The target was Immunity protein 26 from Flavobacterium, or possibly one domain of it. Its binding site paired a loop with a neighbouring, partly helical stretch, offering hydrophobic surface flanked by acidic side chains.

Target sequence: MMFEKGHLFYFKEYIFKNGNEPKNKFFLVLKTIENGFIAAILPTKVESLHANIEKNHGCISFPEKCICCYYIPKDVVVTNNNFSFKLDTYLYAQYVFDESEVNLLSTYQIEDIEFKGKLTDEEFDKIIDCFSNSALLPRKFRKDQFKL

Starting design, a 69-residue minibinder with three helices: QKRVRLTEATLRDALAKYRFLRKTHNISLQRFARWYARRVRRRAAAAGLSMSSSDEEEFMSSLYDTINQ

In silico complex, binder last:
Amino acid sequence: MMFEKGHLFYFKEYIFKNGNEPKNKFFLVLKTIENGFIAAILPTKVESLHANIEKNHGCISFPEKCICCYYIPKDVVVTNNNFSFKLDTYLYAQYVFDESEVNLLSTYQIEDIEFKGKLTDEEFDKIIDCFSNSALLPRKFRKDQFKL
Amino acid sequence: QKRVRLTEATLRDALAKYRFLRKTHNISLQRFARWYARRVRRRAAAAGLSMSSSDEEEFMSSLYDTINQ
């Protein structure tokens, strides 16, 4: 299985590093690195932090409120193979992380990871631009081989 | 539809994965056991085999007993 930039995966019962209950999660690969990749995990819930904020498809940035996310409305096609999310979806710059391909494949079987499609170049580039300009993106991902 | 067989090899794989994930992801035994059993069920379904709820519970019990020794 190849984890390439723009690839969207659905992980069945992803195990979190904090030991929380495993949950099904979407991952968007942002960049391939040596022996792994950088990805954004999609949260499963949208809380009150979005109350009274006008939400349009695209980057939402209010640095003074510690908000930087990329908003994708439900039913908007985002991949080359016509995939769309069934729920309003937010990608948060602060939850970008890197992962070891070896560790991932030692934990999960191919049946646990479903490829959903590759984001269109337009959608992907907007996400990268949104995150790269954010102070909430962890410093690790703003330099050297981990730079988005 | 044929039933999945839960062997000693399955239990050994589960124990090795549990030790790794406990150390690296702080997963509890209870959460791991349910997670592992559901994955066995999914793999069985992909192969055209079935696994009952009682088979799953028996597996979890065996895993608990082995680890608590």

All structures and binding changes were computed rather than measured, reflecting a model's assessment of each variant's interface.

Residues below belong to the binder unless marked as the target's. At the start, L21 and H25 in helix 1, I27 in the following loop and W35 in helix 2 gathered around target I15. Along helix 2, R31, R34, R38, R39 and R42 made salt bridges to the acidic flanks, at target E13, E21 and D112. A script chose the mutations, and each candidate was built on and compared with the best design so far, called the template.

## Candidate 1: T24I/N26M/R38D

T24I/N26M/R38D was predicted to destabilize the complex and was dropped. T24 in helix 1 and N26 in the loop had only grazed the target, while R38 had formed a salt bridge with target E13. An aspartate could repel that glutamate, but the variant could not be placed reliably, and no mutation could be singled out.

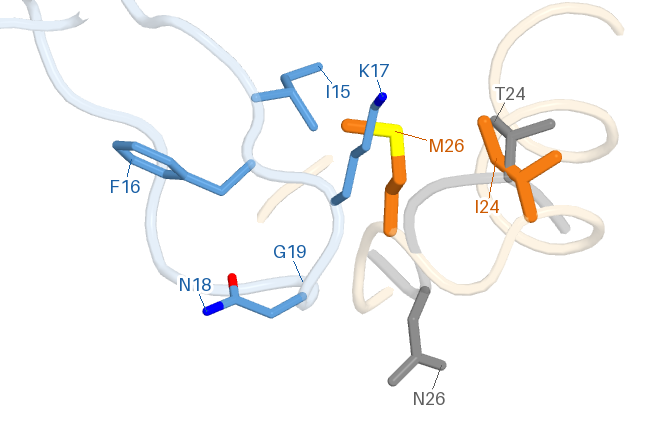
N26M and T24I are laid onto the earlier pose near target I15, F16, K17, N18 and G19, with old side chains gray, new ones orange and target residues blue. Each close-up shows one of several predicted models, with close polar atoms joined by dashes; the text goes by what most predictions agree on, which may be fewer bonds.

## Candidate 2: I67L

With I67L, predicted binding got better, and this became the template. Neither side chain at this helix 3 position kept contact with the target. Elsewhere, R34 and R42 lost salt bridges to target E21 and E13, respectively, and R39 lost its hydrogen bond to the target T107 backbone. These contacts did not explain the gain.

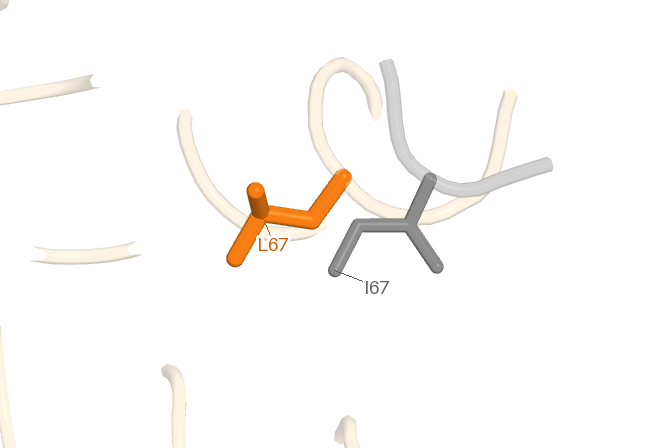
I67L is shown with no target residue close enough to draw.

## Candidate 3: T10L

Computed affinity following T10L turned out higher, and the mutation was kept. Position 10, in helix 1, had no lasting target contact before or after. Leucine suits a helix better than the β-branched threonine does, so it may have helped indirectly by steadying the fold.

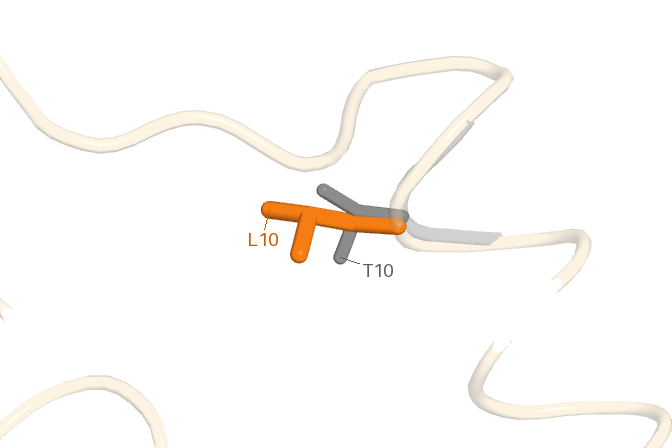
T10L appears without any nearby target residue.

## Candidate 4: R38H

R38H gave a binder predicted to be looser than the template, so arginine stayed. Histidine lay against target E13 and hydrogen-bonded to it, replacing the salt bridge, while R34 and R42 regained their bridges to target E21 and E13. A shorter, mostly neutral side chain may have offered the glutamate less attraction in this particular template.

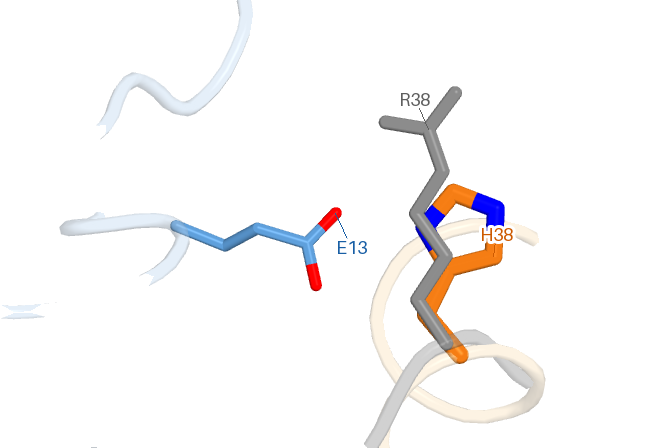
R38H is shown beside target E13.

## Candidate 5: R31T/R39S/Y64H

The modelled affinity of R31T/R39S/Y64H, set against the template, came out ahead, and all three mutations were carried forward. R31 had hydrogen-bonded to the target G19 backbone and leaned on target N20 and E21; threonine rested on target P22 instead. At position 39, serine traded arginine's contacts with target Q109 for a hydrogen bond to target D112. Position 64, in helix 3, stayed out of the interface.

R34 and R42 also recovered their salt bridges to target E21 and E13, and R38 settled against target E13. Thinning a crowded row of arginines may have let the others pair better, though no single mutation could be credited.

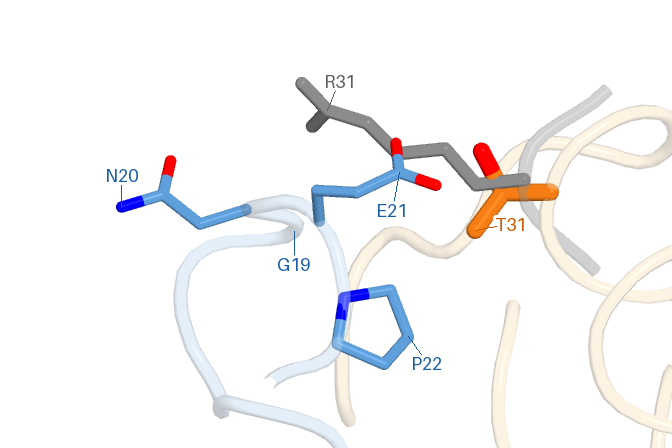
R31T is shown with target G19, N20, E21 and P22.

## Candidate 6: E8P/S50E/S62E

E8P/S50E/S62E left the predicted stability of the complex about unchanged and was not adopted. These positions, in helix 1, a loop and helix 3, respectively, never steadily engaged the target. Proline often disrupts helices, but was perhaps tolerated because it sat near the start of one.

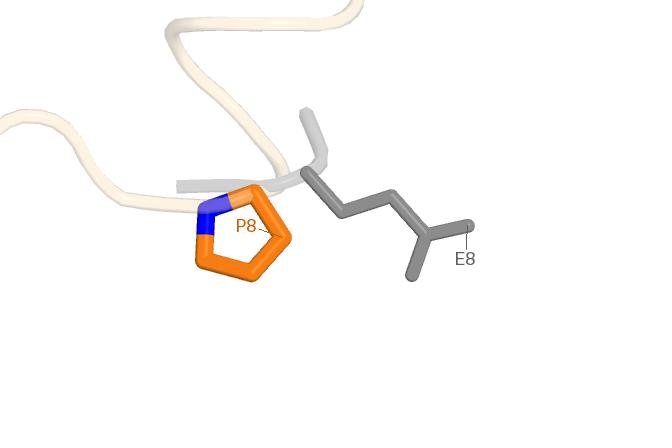
E8P is shown with no target residue in range.

## Candidate 7: R43L

With R43L, predicted binding stayed about where it was, and the template was retained. In helix 2, R43 had lain against target Q109 and E111, whereas leucine only brushed the former. Hydrogen bonds from K17 to the target S106 backbone and from S39 to target D112 disappeared, as did R42's contact with target K12. These losses apparently cost little.

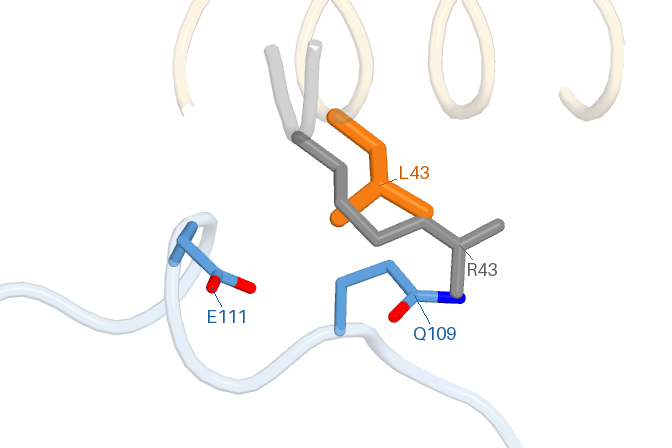
R43L is shown beside target Q109 and E111.

## Candidate 8: N68S

Computed affinity following N68S turned out essentially unchanged, so the template stood. This exchange of small polar residues near the end of helix 3 neither made nor removed a steady target contact.

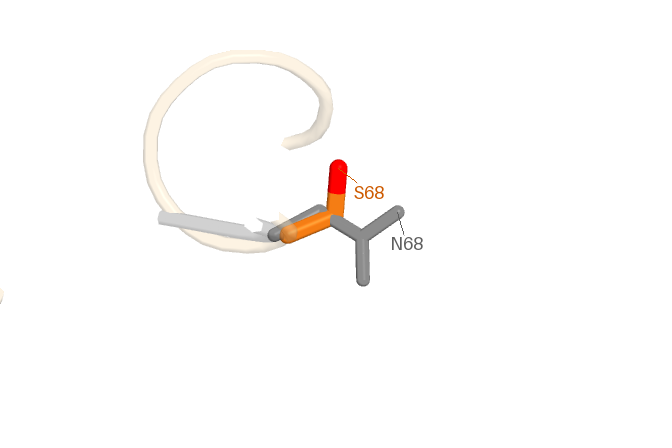
N68S appears with no target residue near enough to draw.

## Candidate 9: R3E/R38H/D55V

R3E/R38H/D55V was predicted to bind on a par with the template and was set aside. Histidine again replaced the salt bridge to target E13 with a hydrogen bond. Position 3, in a loop, and position 55, in helix 3, remained outside the interface. R42 gained contact with target E111, while L21 lost touch with target I15. Either histidine cost less in this template or its companions offset it.

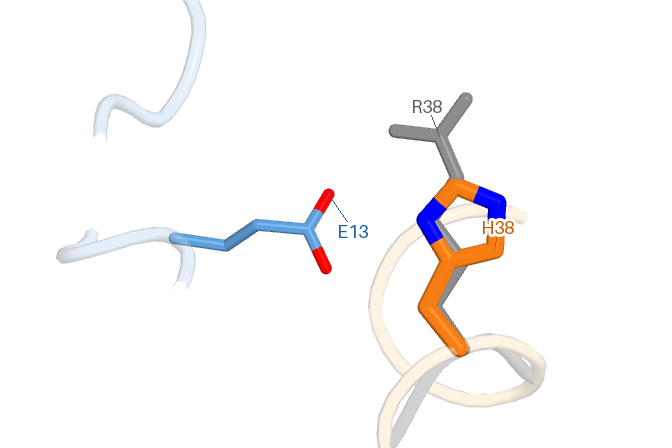
R38H is shown next to target E13.

## Candidate 10: D13H/W35Y/R38H

The predicted affinity of D13H/W35Y/R38H came out far behind the template's, and the candidate was discarded. No dependable binding arrangement emerged. D13, in helix 1, had merely skimmed target Q109, but W35 had nestled among target E13, I15, P22, T107 and Y108 and hydrogen-bonded to the target E13 backbone. Tyrosine has a smaller ring and a differently placed hydrogen-bond donor. Since R38H had been less damaging before, W35Y was the likeliest cause, though it was not isolated.

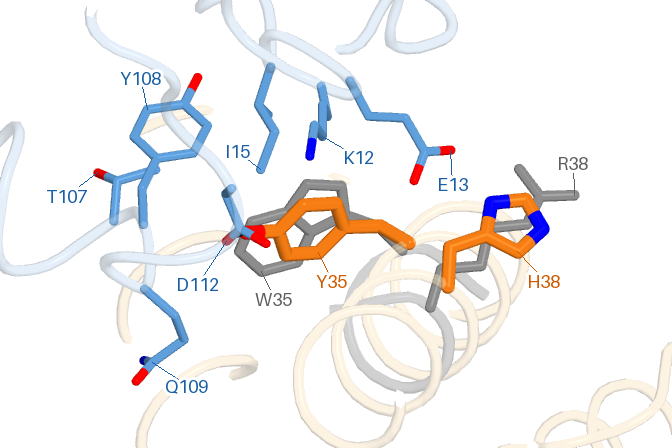
W35Y and R38H are shown among target K12, E13, I15, T107, Y108, Q109 and D112.

## Candidate 11: D13E/L21Y/R34K

D13E/L21Y/R34K was predicted to destabilize the complex greatly and was rejected. L21 had sat against target I15 and T107, R34 had paired with target E21, and D13 had been peripheral. D13E and R34K preserved charge while altering reach, which made the bulky tyrosine a natural suspect. With the binder's placement uncertain, however, there were no new contacts to check.

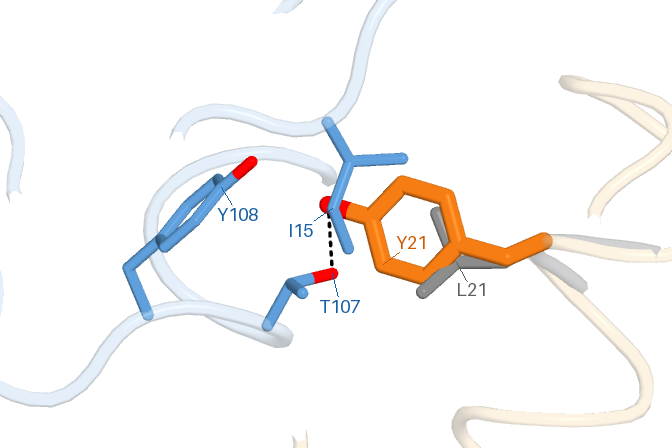
L21Y is shown near target I15, T107 and Y108.

## Candidate 12: K17I/I27L/R43L

With K17I/I27L/R43L, modelled binding got much worse, and the template was unchanged. The variant found no convincing position on the target. In helix 1, K17 had touched target T107 and hydrogen-bonded to the target S106 backbone, which an isoleucine side chain cannot do. I27L altered the shape of a residue resting on target I15. Because R43L alone had been tolerated, the damage probably came from the other mutations or from the combination.

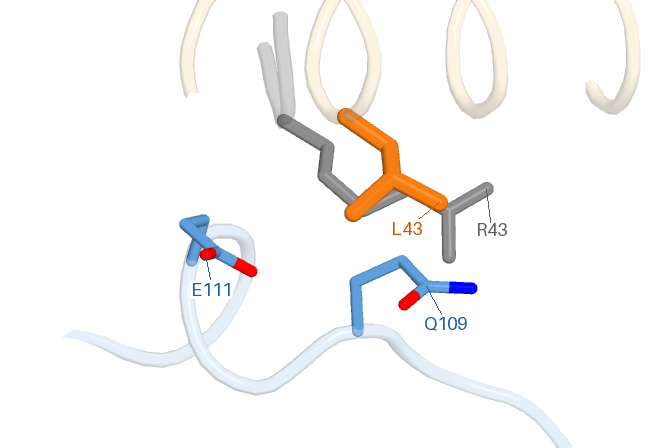
R43L is shown with target Q109 and E111.

## Candidate 13: R38H/T66R/N68S

Predicted affinity following R38H/T66R/N68S turned out higher, and this became the template. H38 again lay against target E13, with a hydrogen bond in place of the salt bridge, while positions 66 and 68 in helix 3 had no persistent target contact. Elsewhere, T31 gained a hydrogen bond to target E21, and R42 reached target E111.

Those additions may have helped, but their cause was unclear. R38H alone had hurt an earlier template, N68S alone had been neutral, and T66R was not tested separately.

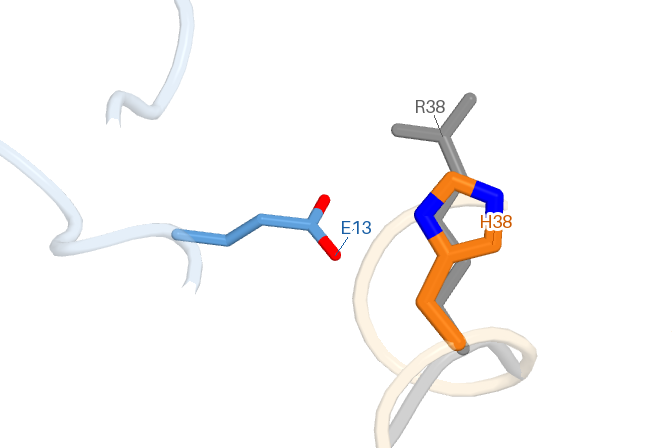
R38H is shown alongside target E13.

## Candidate 14: H25I

H25I gave a binder expected to be far looser than the template and was dropped. H25 had fitted against target I15, F16 and K17, its backbone hydrogen-bonded to that of target G19. The variant could not be positioned with confidence. Isoleucine has the same backbone groups, but its branched side chain probably could not lie along the loop as the flat ring had.

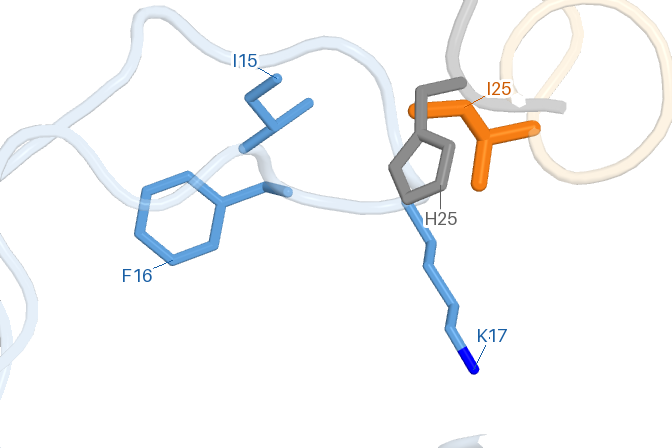
H25I is shown beside target I15, F16 and K17.

## Candidate 15: S68A

The computed affinity of S68A, set against the template, came out about even, and serine stayed. Like asparagine and serine before it, alanine made no regular target contact, suggesting that this end of helix 3 had little need for a polar group.

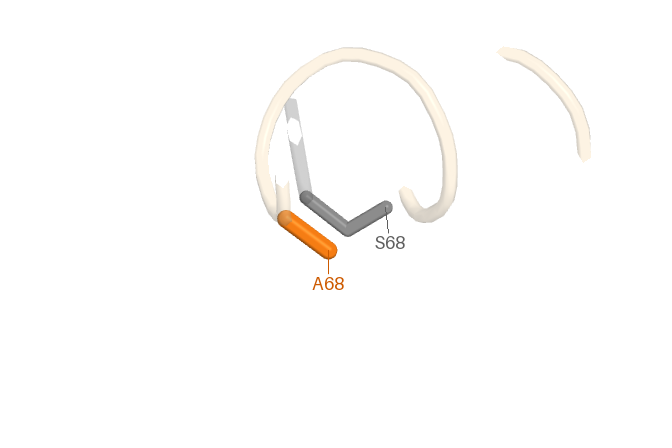
S68A appears without a neighbouring target residue.

## Candidate 16: I27N/R42V/R43M

I27N/R42V/R43M was predicted to destabilize the complex severely and was discarded, with no trustworthy bound structure to inspect. Asparagine put a polar group where I27 had met target I15. Valine could not maintain R42's salt bridges to target E13 and D112, and methionine removed R43's charge beside target E111. Either the hydrophobic or the electrostatic loss could have been responsible, or both.

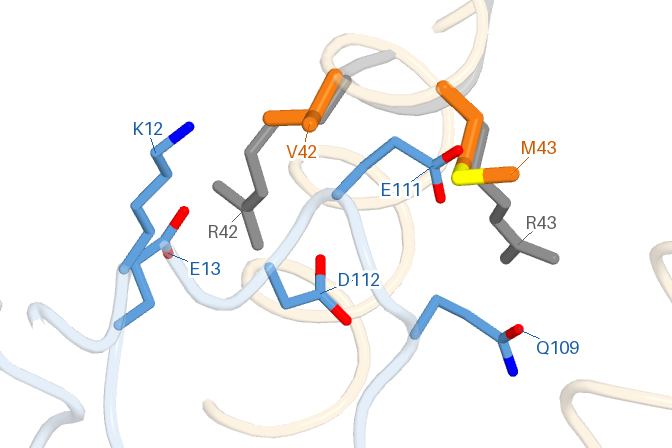
R42V and R43M are laid onto the earlier pose near target K12, E13, Q109, E111 and D112.

## Candidate 17: L21Y

With L21Y alone, predicted binding got worse, so leucine stayed. Tyrosine kept the contacts with target I15 and T107 and added a hydrogen bond to the latter, so the contacts did not account for the decline. Its larger, more polar ring may have fitted less comfortably. The drop was smaller than in candidate 11, hinting that the accompanying mutations or the different template had mattered there.

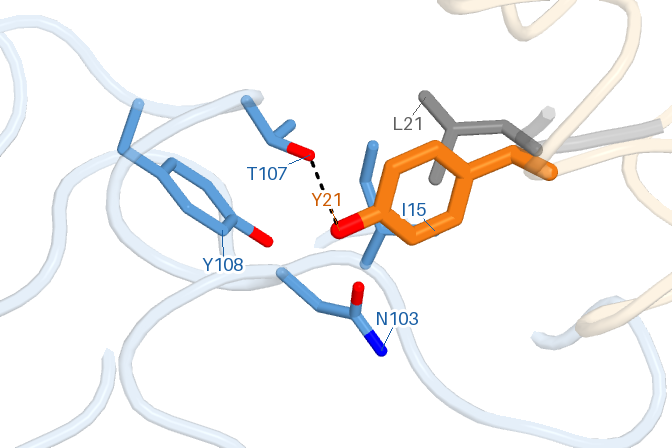
L21Y is shown with target I15, N103, T107 and Y108.

## The final design and what the target favored

Candidate 13 was the best overall, with predicted binding far better than the starting design's. It carried T10L/R31T/R38H/R39S/Y64H/T66R/I67L/N68S.

Final sequence: QKRVRLTEALLRDALAKYRFLRKTHNISLQTFARWYAHSVRRRAAAAGLSMSSSDEEEFMSSLHDRLSQ

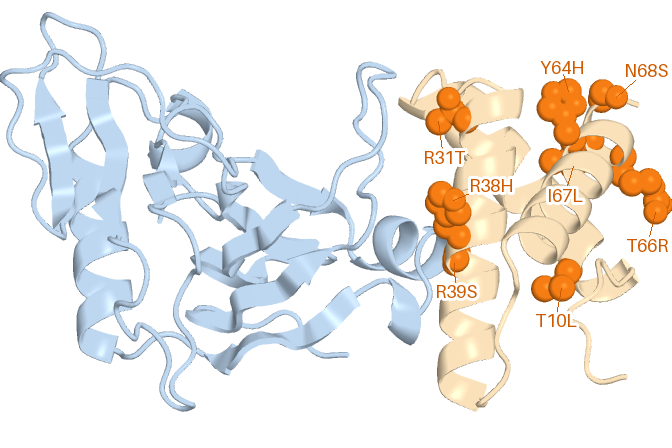
The whole final complex is shown with the target pale blue, the binder pale orange and the side chains that differ from the start as orange spheres.

The predictions favored a closely fitted cluster around target I15: leucine at 21, histidine at 25, isoleucine at 27 and tryptophan at 35. Beside it, K17 hydrogen-bonded to the target S106 backbone and F20 rested on target N103.

Along helix 2, they favored a mixture of charged and smaller polar side chains. R34 paired with target E21, and R42 with target E13 and D112, while T31, H38 and S39 hydrogen-bonded to those same acids. Position 38 accepted arginine or histidine depending on context, and position 43 tolerated leucine. Outside the interface, leucines at 10 and 67 each improved predicted binding.

The clearest things to avoid were isoleucine at 25 and tyrosine at 21, both tested alone. With less certainty, since the mutations came in groups, the predictions also argued against shrinking W35, replacing I27, putting an acid at 38, or exchanging K17 or R42 for a hydrophobic residue.